# Designing a minibinder against a biotin ligase

Our target was biotin--[biotin carboxyl-carrier protein] ligase from Lachnospiraceae, possibly a single domain of it.

Target sequence: MLNDIRYEYFESVDSTNDRIKSRAHEEESQGLVISAGQQTAGKGRIGRKWESPSHDSIATSILLRPEEIKLDSIPTITVVAAMAVRDALYRIYGLDGQIKWPNDIVLGGKKICGILTEMEMKDNKVWFVVVGIGVNVHNRSFPEDIAFKATSVDLELEKVGGGQGHREELTKEIWNSFKKYYNIFIETQDMTGLKEEYEKHLANRGNRVRIEDRENSYEAVALGINDKGELIVEVDSEERIIRTGEVSVRGIYGYV

Starting binder: MRRRRIRFFRQEDDGRWVEISDEEFRELLRRATRIWIRFYPPDPDDIIDGVPGYLDAIIKLTDEDGEETTIAELITEEDDD

The two are predicted to dock like this:
Amino acid sequence: MLNDIRYEYFESVDSTNDRIKSRAHEEESQGLVISAGQQTAGKGRIGRKWESPSHDSIATSILLRPEEIKLDSIPTITVVAAMAVRDALYRIYGLDGQIKWPNDIVLGGKKICGILTEMEMKDNKVWFVVVGIGVNVHNRSFPEDIAFKATSVDLELEKVGGGQGHREELTKEIWNSFKKYYNIFIETQDMTGLKEEYEKHLANRGNRVRIEDRENSYEAVALGINDKGELIVEVDSEERIIRTGEVSVRGIYGYV
Amino acid sequence: MRRRRIRFFRQEDDGRWVEISDEEFRELLRRATRIWIRFYPPDPDDIIDGVPGYLDAIIKLTDEDGEETTIAELITEEDDD
Repeated sequence: MLNDIRYEYFESVDSTNDRIKSRAHEEESQGLVISAGQQTAGKGRIGRKWESPSHDSIATSILLRPEEIKLDSIPTITVVAAMAVRDALYRIYGLDGQIKWPNDIVLGGKKICGILTEMEMKDNKVWFVVVGIGVNVHNRSFPEDIAFKATSVDLELEKVGGGQGHREELTKEIWNSFKKYYNIFIETQDMTGLKEEYEKHLANRGNRVRIEDRENSYEAVALGINDKGELIVEVDSEERIIRTGEVSVRGIYGYV
Repeated sequence: MRRRRIRFFRQEDDGRWVEISDEEFRELLRRATRIWIRFYPPDPDDIIDGVPGYLDAIIKLTDEDGEETTIAELITEEDDD
């Protein structure tokens, strides 16, 4: 269970995930949150960095120490964090983000946050998990290759005549919502207790979606998710399960 | 028709990625005393050596001597022959 959340803020760090990892190696307990005004070595895709002007984005990470968690349940914590971001955006700003399966938060089809989950093993058990969240708040421009698919709180608020985002307030609401959802998740280590809430905000639920897989693109009706968080669709009056990625994390667990 | 397979790439000291076999990866796992993993959602824009695919995870393996090896785990697609 995640109980106490403790906040630390720094004007500049290399990466909030790395600062949490360092504290985890120094025996820090679950619930530490580190946030930064700027990351000089922010984490992103291979060959890319998370690029953010100073103080435009939220950069925040939490330390988790789940007991006896199954290794293949760790990626689902990213989905839990996505639900928390969606909730916080709605509660603070009235921005009705939808979830594009599995864990993207979209507003008008544009992505507003990035989430990275990391873990370390010790003695053949999960020792700790780090969840890092970046949210575009004051960003008004993006690199050309992502500009058509990215947005920020300020840009979305301008569309409805609203004010500006507030990074500290949103950060605290995100982690308060995360605590609520995480404590439900950890009881079953899957989406059993969360899928009804997830489905309320699933983009295109009950509508046609285009599934792109291997060699074919086809139309289906998105119905929801199962307890494992896999997408359920209907094609030609038959239900099909769309699995998330081919992560070999289960293979690693079996080797160690 | 395309097939999916899991491929492993070791990061060299100069930052280049070199593909390794499943057996080499398993040997690195056997020697590791510490395992760290970063999980990625699928992204077809993550291409290594021009092979279409996506990054699935970054794995760091530390042996008993403290030597760290960084592995990229990719899911790639190949044409059927």

Nothing here was measured: every structure and every effect on binding is a prediction.

## Round 1

We began with the starting binder as the reference, meaning the best design so far, and two substitutions: R to Y at position 38 and D to W at position 43. The binder's R38, on strand 3, lay against target L116 and formed a salt bridge with E118, close to the like-charged K43. Its loop residue D43 paired with target R45.

After these substitutions, the binder showed a large predicted loss in affinity, and we kept the reference. No reliable bound arrangement emerged. Trading two salt bridges for bulky aromatics may have been too much, though we could not blame either change alone.

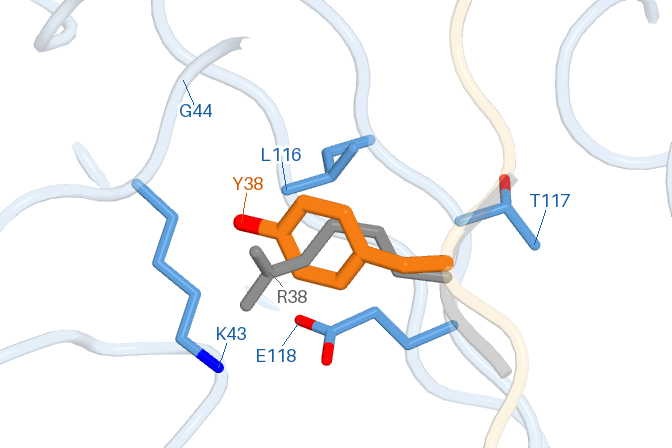
R to Y at binder position 38 near target K43, L116 and E118, with the old side chain gray, the new one orange and target residues blue. Only one of the repeated predictions is pictured each time, with dashes for its possible hydrogen bonds; the text goes by what most predictions agree on, which may be fewer bonds.

## Round 2

Next came L to F at position 29 and D to A at position 45. The binder's L29, in helix 1, rested on target Y255, while its loop residue D45 formed a salt bridge with K149.

With both in place, the modelled binder appeared to match the reference, which stayed. F29 leaned on target I252 instead, and A45 only grazed R48 and R214. Perhaps one hydrophobic contact replaced another, and the K149 bridge mattered little.

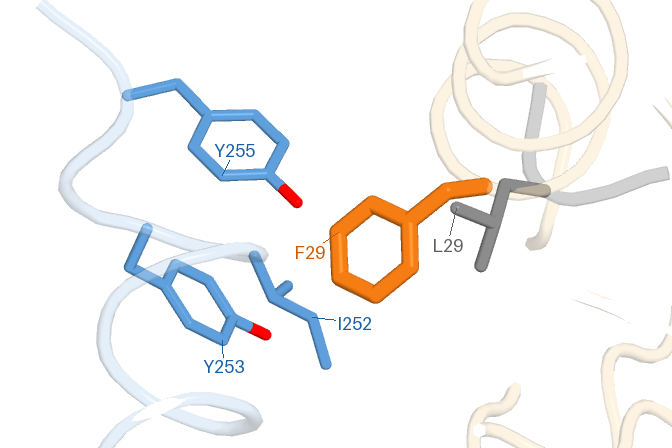
L to F at binder position 29, with target I252, Y253 and Y255.

## Round 3

Both substitutions here fell in helix 1: D to P at position 22 and L to D at position 29. The binder's D22 had no lasting target contact, and L29 still rested on target Y255.

Engineered into the reference, the pair tightened predicted binding, and we carried both forward. P22 made no lasting contact either, but D29 nestled against target V249 and R250, engaging R250 through a salt bridge and backbone hydrogen bonds. The binder's A32 also bonded to R250, while its F25 reached target S248 and its I35 reached V249.

An acid beside an arginine could offer a pairing that neither leucine nor phenylalanine could. That was the likelier explanation, although the proline may have helped by stiffening the helix.

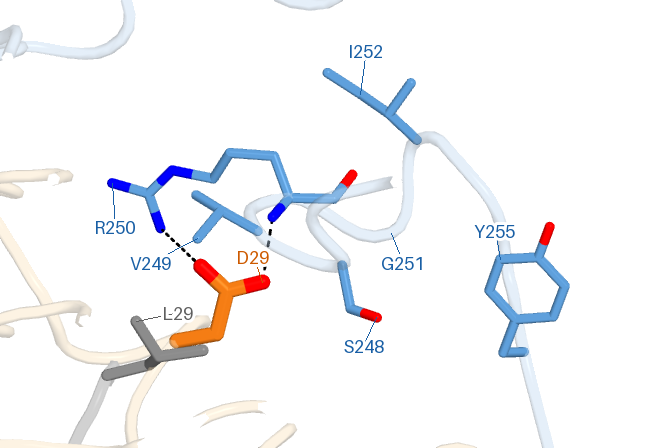
L to D at binder position 29, with target V249, R250 and Y255.

## Round 4

We then came to P to K at position 52, a binder loop residue that just brushed target R214.

After this substitution, the binder showed predicted parity with the reference, so we left it behind. K52 lay against target R214, while the binder's R2 lost its packing on E215. Closer contact between two positive side chains presumably offered little.

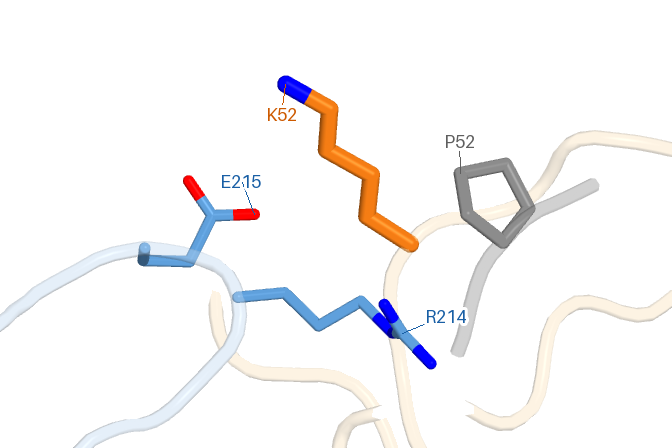
P to K at binder position 52, with target R214 and E215.

## Round 5

On strand 4, the substitution was Y to E at position 54. The tyrosine had hydrogen-bonded to the backbone of target E212.

With glutamate in place, the binder was predicted to match the reference, which we retained. E54 found no stable partner, and the binder's R2 lost its bridge to target E215. However, binder D45 paired with target R48 and binder P42 met target W101, so gains may have offset losses.

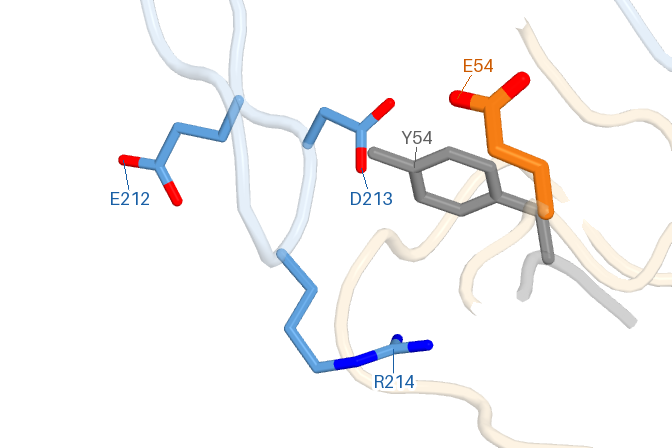
Y to E at binder position 54, with target E212, D213 and R214.

## Round 6

Next door was L to G at position 55. This leucine sat against target I46, and its backbone hydrogen-bonded to R45.

Introduced into the reference, glycine preserved predicted binding and was not adopted. G55 merely skimmed target R214, while the binder's F39 picked up target G245 and its L74 picked up R214. The leucine seemed dispensable, perhaps because neighbouring contacts could rearrange.

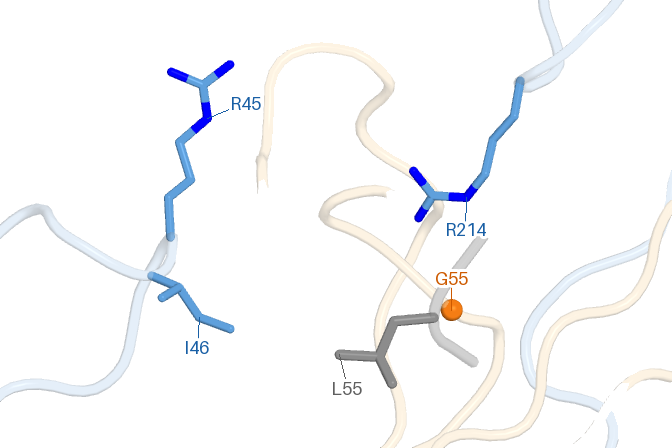
L to G at binder position 55, with target R45, I46 and R214.

## Round 7

On strand 1, we had I to K at position 6. The isoleucine made only glancing contact with target S248.

After this substitution, the binder showed a predicted gain in affinity and became the reference. K6 hydrogen-bonded to target S248 and to the backbones of Y253 and G254, and lay against V256. The binder's P22 now met target Y255 as well.

Why might lysine suit this spot? It is long and flexible, and its amino group can donate hydrogen bonds to exposed carbonyls. It probably secured the target's C-terminal loop in a way isoleucine could not.

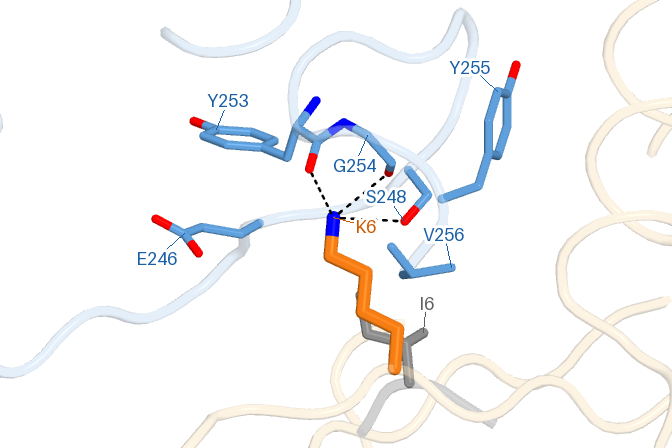
I to K at binder position 6, with target S248, Y253, G254 and V256.

## Round 8

Staying on strand 1, we turned to R to K at position 2. The arginine formed salt bridges with target D213 and E215.

With lysine in place, the binder appeared to equal the reference in predicted affinity, and we kept arginine. K2 lost both bridges and only brushed target N216. Those pairings apparently added little, as often happens when charges are exposed to water.

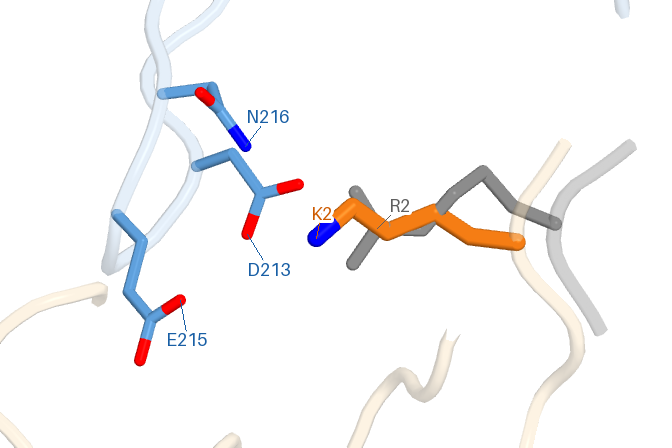
R to K at binder position 2, with target D213, E215 and N216.

## Round 9

On strand 5, the substitution was E to D at position 73. The glutamate lay against target V247 and S248, hydrogen-bonding to both the side chain and backbone of S248.

Engineered into the reference, aspartate greatly loosened predicted binding and was dropped. The complex had no dependable structure, so we could not read new contacts. Aspartate keeps the charge but is one carbon shorter, which suggested that reaching S248 was what mattered.

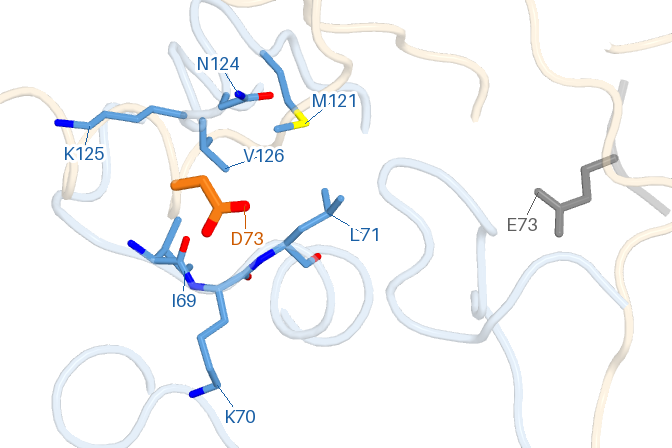
E to D at binder position 73, with the variant overlaid on the earlier design's pose and target K70, L71 and M121 among the residues drawn.

## Round 10

This round combined I to V at position 48 with E to L at position 77. The binder's loop residue I48 had no regular partner, and its E77, on strand 5, sat near the like-charged target D213.

After both substitutions, predicted affinity was level with the reference, which stayed. V48 grazed target I46, and L77 rested on D213. Any relief from repulsion may have been offset by placing a hydrophobic group against a charge.

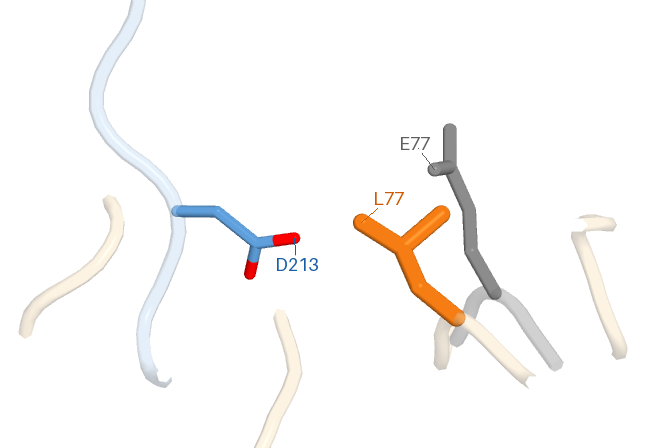
E to L at binder position 77, with target D213.

## Round 11

Here R to K at position 2 came with D to N at position 56. The binder's R2 bridged to target D213 and E215, while its D56, on strand 4, lay against G245 and E246 and hydrogen-bonded to their backbones.

With this pair in place, the modelled binder again matched the reference and was set aside. K2 made only fleeting contacts, and N56 kept the bond to target E246. Asparagine can also hydrogen-bond to backbone, which may explain the tolerance.

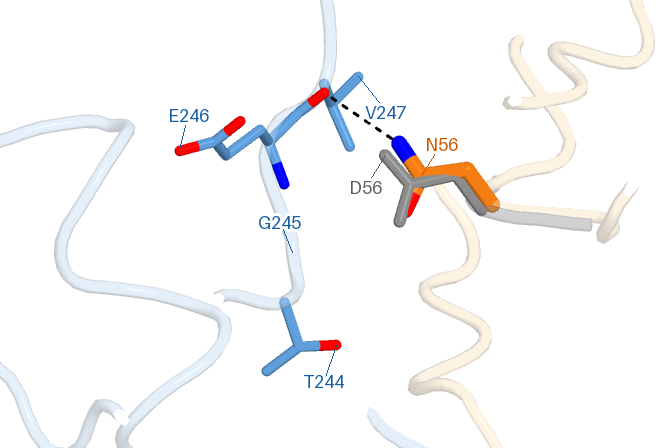
D to N at binder position 56, with target G245 and E246.

## Round 12

Next were T to V at position 33, on strand 3, and L to F at position 61, on strand 4. The binder's T33 lightly touched target M121, K122 and D123, and its L61 had no persistent contact.

Built into the reference, the pair preserved predicted binding, and neither was kept. V33 made a backbone hydrogen bond with target D123, and F61 grazed V249. Meanwhile, the binder's K6 exchanged its bonds to target Y253 and G254 for one to E246, so the changes may have balanced.

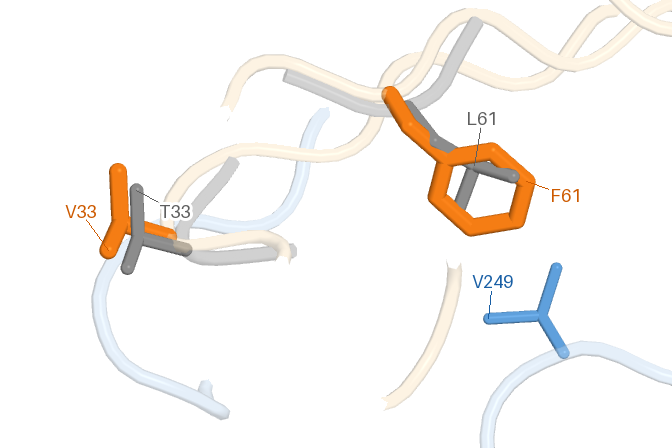
T to V at binder position 33 and L to F at position 61, with target V249.

## Round 13

We then saw D to N at position 56 alone, at the aspartate that bonded to the backbones of target G245 and E246.

After this substitution, the binder showed predicted parity, and the reference stood. N56 again held only the E246 bond. Together with round 11, this suggested that position 56 did not need its charge.

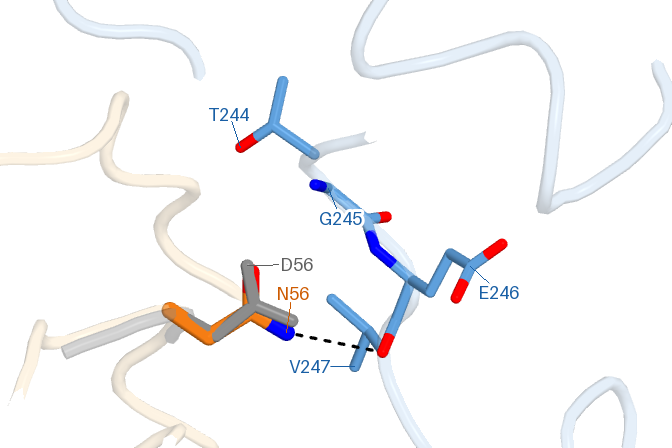
D to N at binder position 56, with target T244, G245, E246 and V247.

## Round 14

On strand 3, the substitution was I to T at position 35. The isoleucine paired its backbone with target M121 and pressed its side chain against M121, V249 and R250.

With threonine in place, the binder was predicted to underperform the reference, so isoleucine stayed. T35 kept the backbone pairing and the V249 contact, and hydrogen-bonded to target R250, but it no longer packed against M121 or R250. The binder's D29 also lost its packing on R250. A new hydrogen bond apparently could not repay the lost hydrophobic contact.

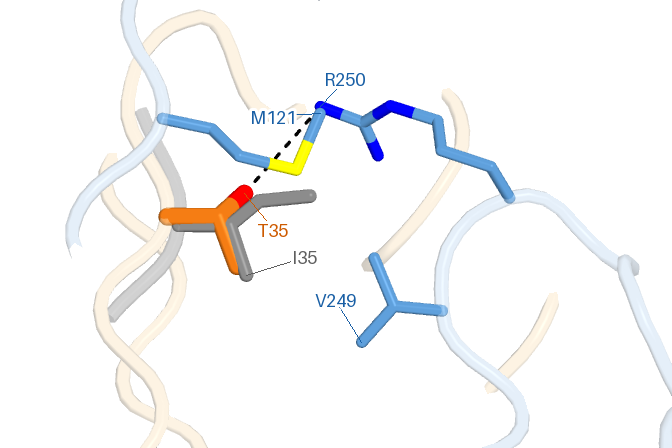
I to T at binder position 35, with target M121, V249 and R250.

## Round 15

Two residues along came I to V at position 37. This isoleucine paired its backbone with target M119 and sat against M119, V247 and V249.

Engineered into the reference, valine preserved predicted binding and was not carried forward. V37 lost only the contact with target V249. Unlike threonine in the previous round, it remained nonpolar, which was probably enough here.

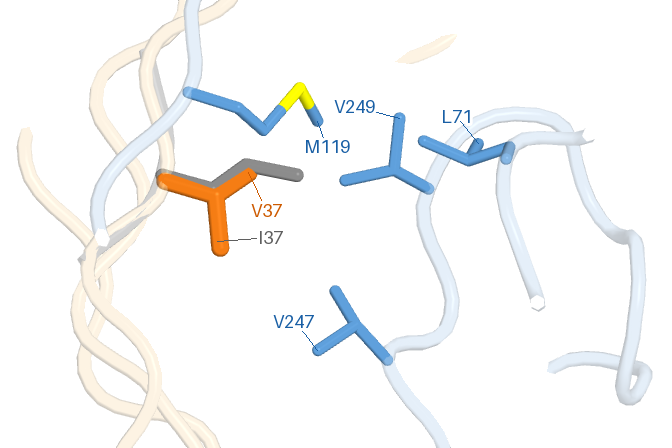
I to V at binder position 37, with target M119, V247 and V249.

## Round 16

This round paired P to A at position 44 with G to R at position 50. Neither binder loop residue had a steady partner on the target.

After these substitutions, the binder showed a predicted loss in affinity, and we kept the reference. A44 stayed out of contact, while R50 met target E212. Nearby, the binder's Y40, P41 and D43 lost polar contacts with target G44, R45 and R48, respectively. Proline and glycine both shape backbones, so either replacement might have disturbed the loop.

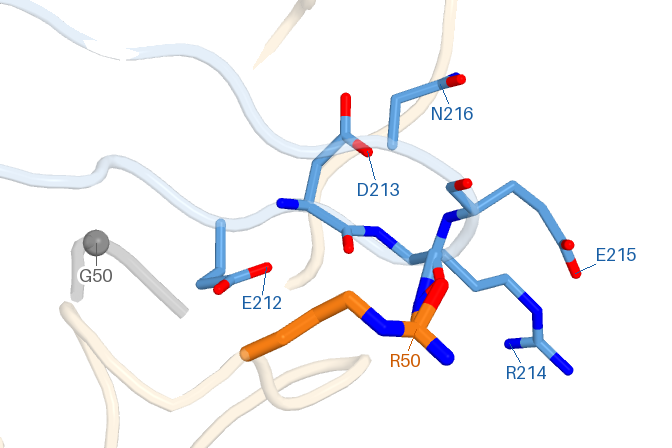
G to R at binder position 50, with the old binder overlaid on the new pose and target E212 through N216 drawn.

## What this target wants

The best design came from round 7 and carried I to K at position 6, D to P at position 22 and L to D at position 29. Its modelled interface was confident, and its predicted binding was far better than the starting binder's.

Final binder: MRRRRKRFFRQEDDGRWVEISPEEFRELDRRATRIWIRFYPPDPDDIIDGVPGYLDAIIKLTDEDGEETTIAELITEEDDD

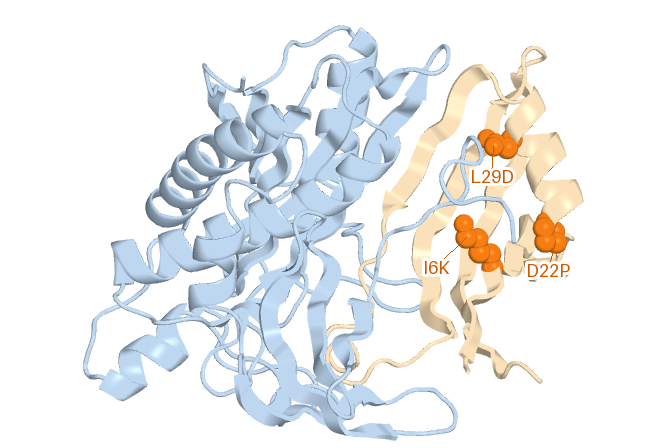
The whole final complex, with the target pale blue, the binder pale orange and side chains that differ from the start shown as orange spheres.

The predictions favored a binder strand paired with target T117, M119 and M121, presenting hydrophobic side chains at positions 35, 37 and 39. Isoleucine was preferred to threonine at 35, while valine sufficed at 37. Binder F39 was never varied, but it sat among target I74, P75, M119 and V247.

Around the target's C-terminal loop, they favored well-placed polar groups: lysine at binder position 6 for exposed backbone, full-length glutamate at 73 for S248, and aspartate at 29 for R250, tested only alongside proline at 22. Binder positions 2, 52, 54, 55 and 56 tolerated the substitutions tried, without predicted benefit.

The predictions argued against shortening binder E73, making position 35 polar, replacing R38 and D43 together with aromatics, or changing the loop's P44 and G50 together.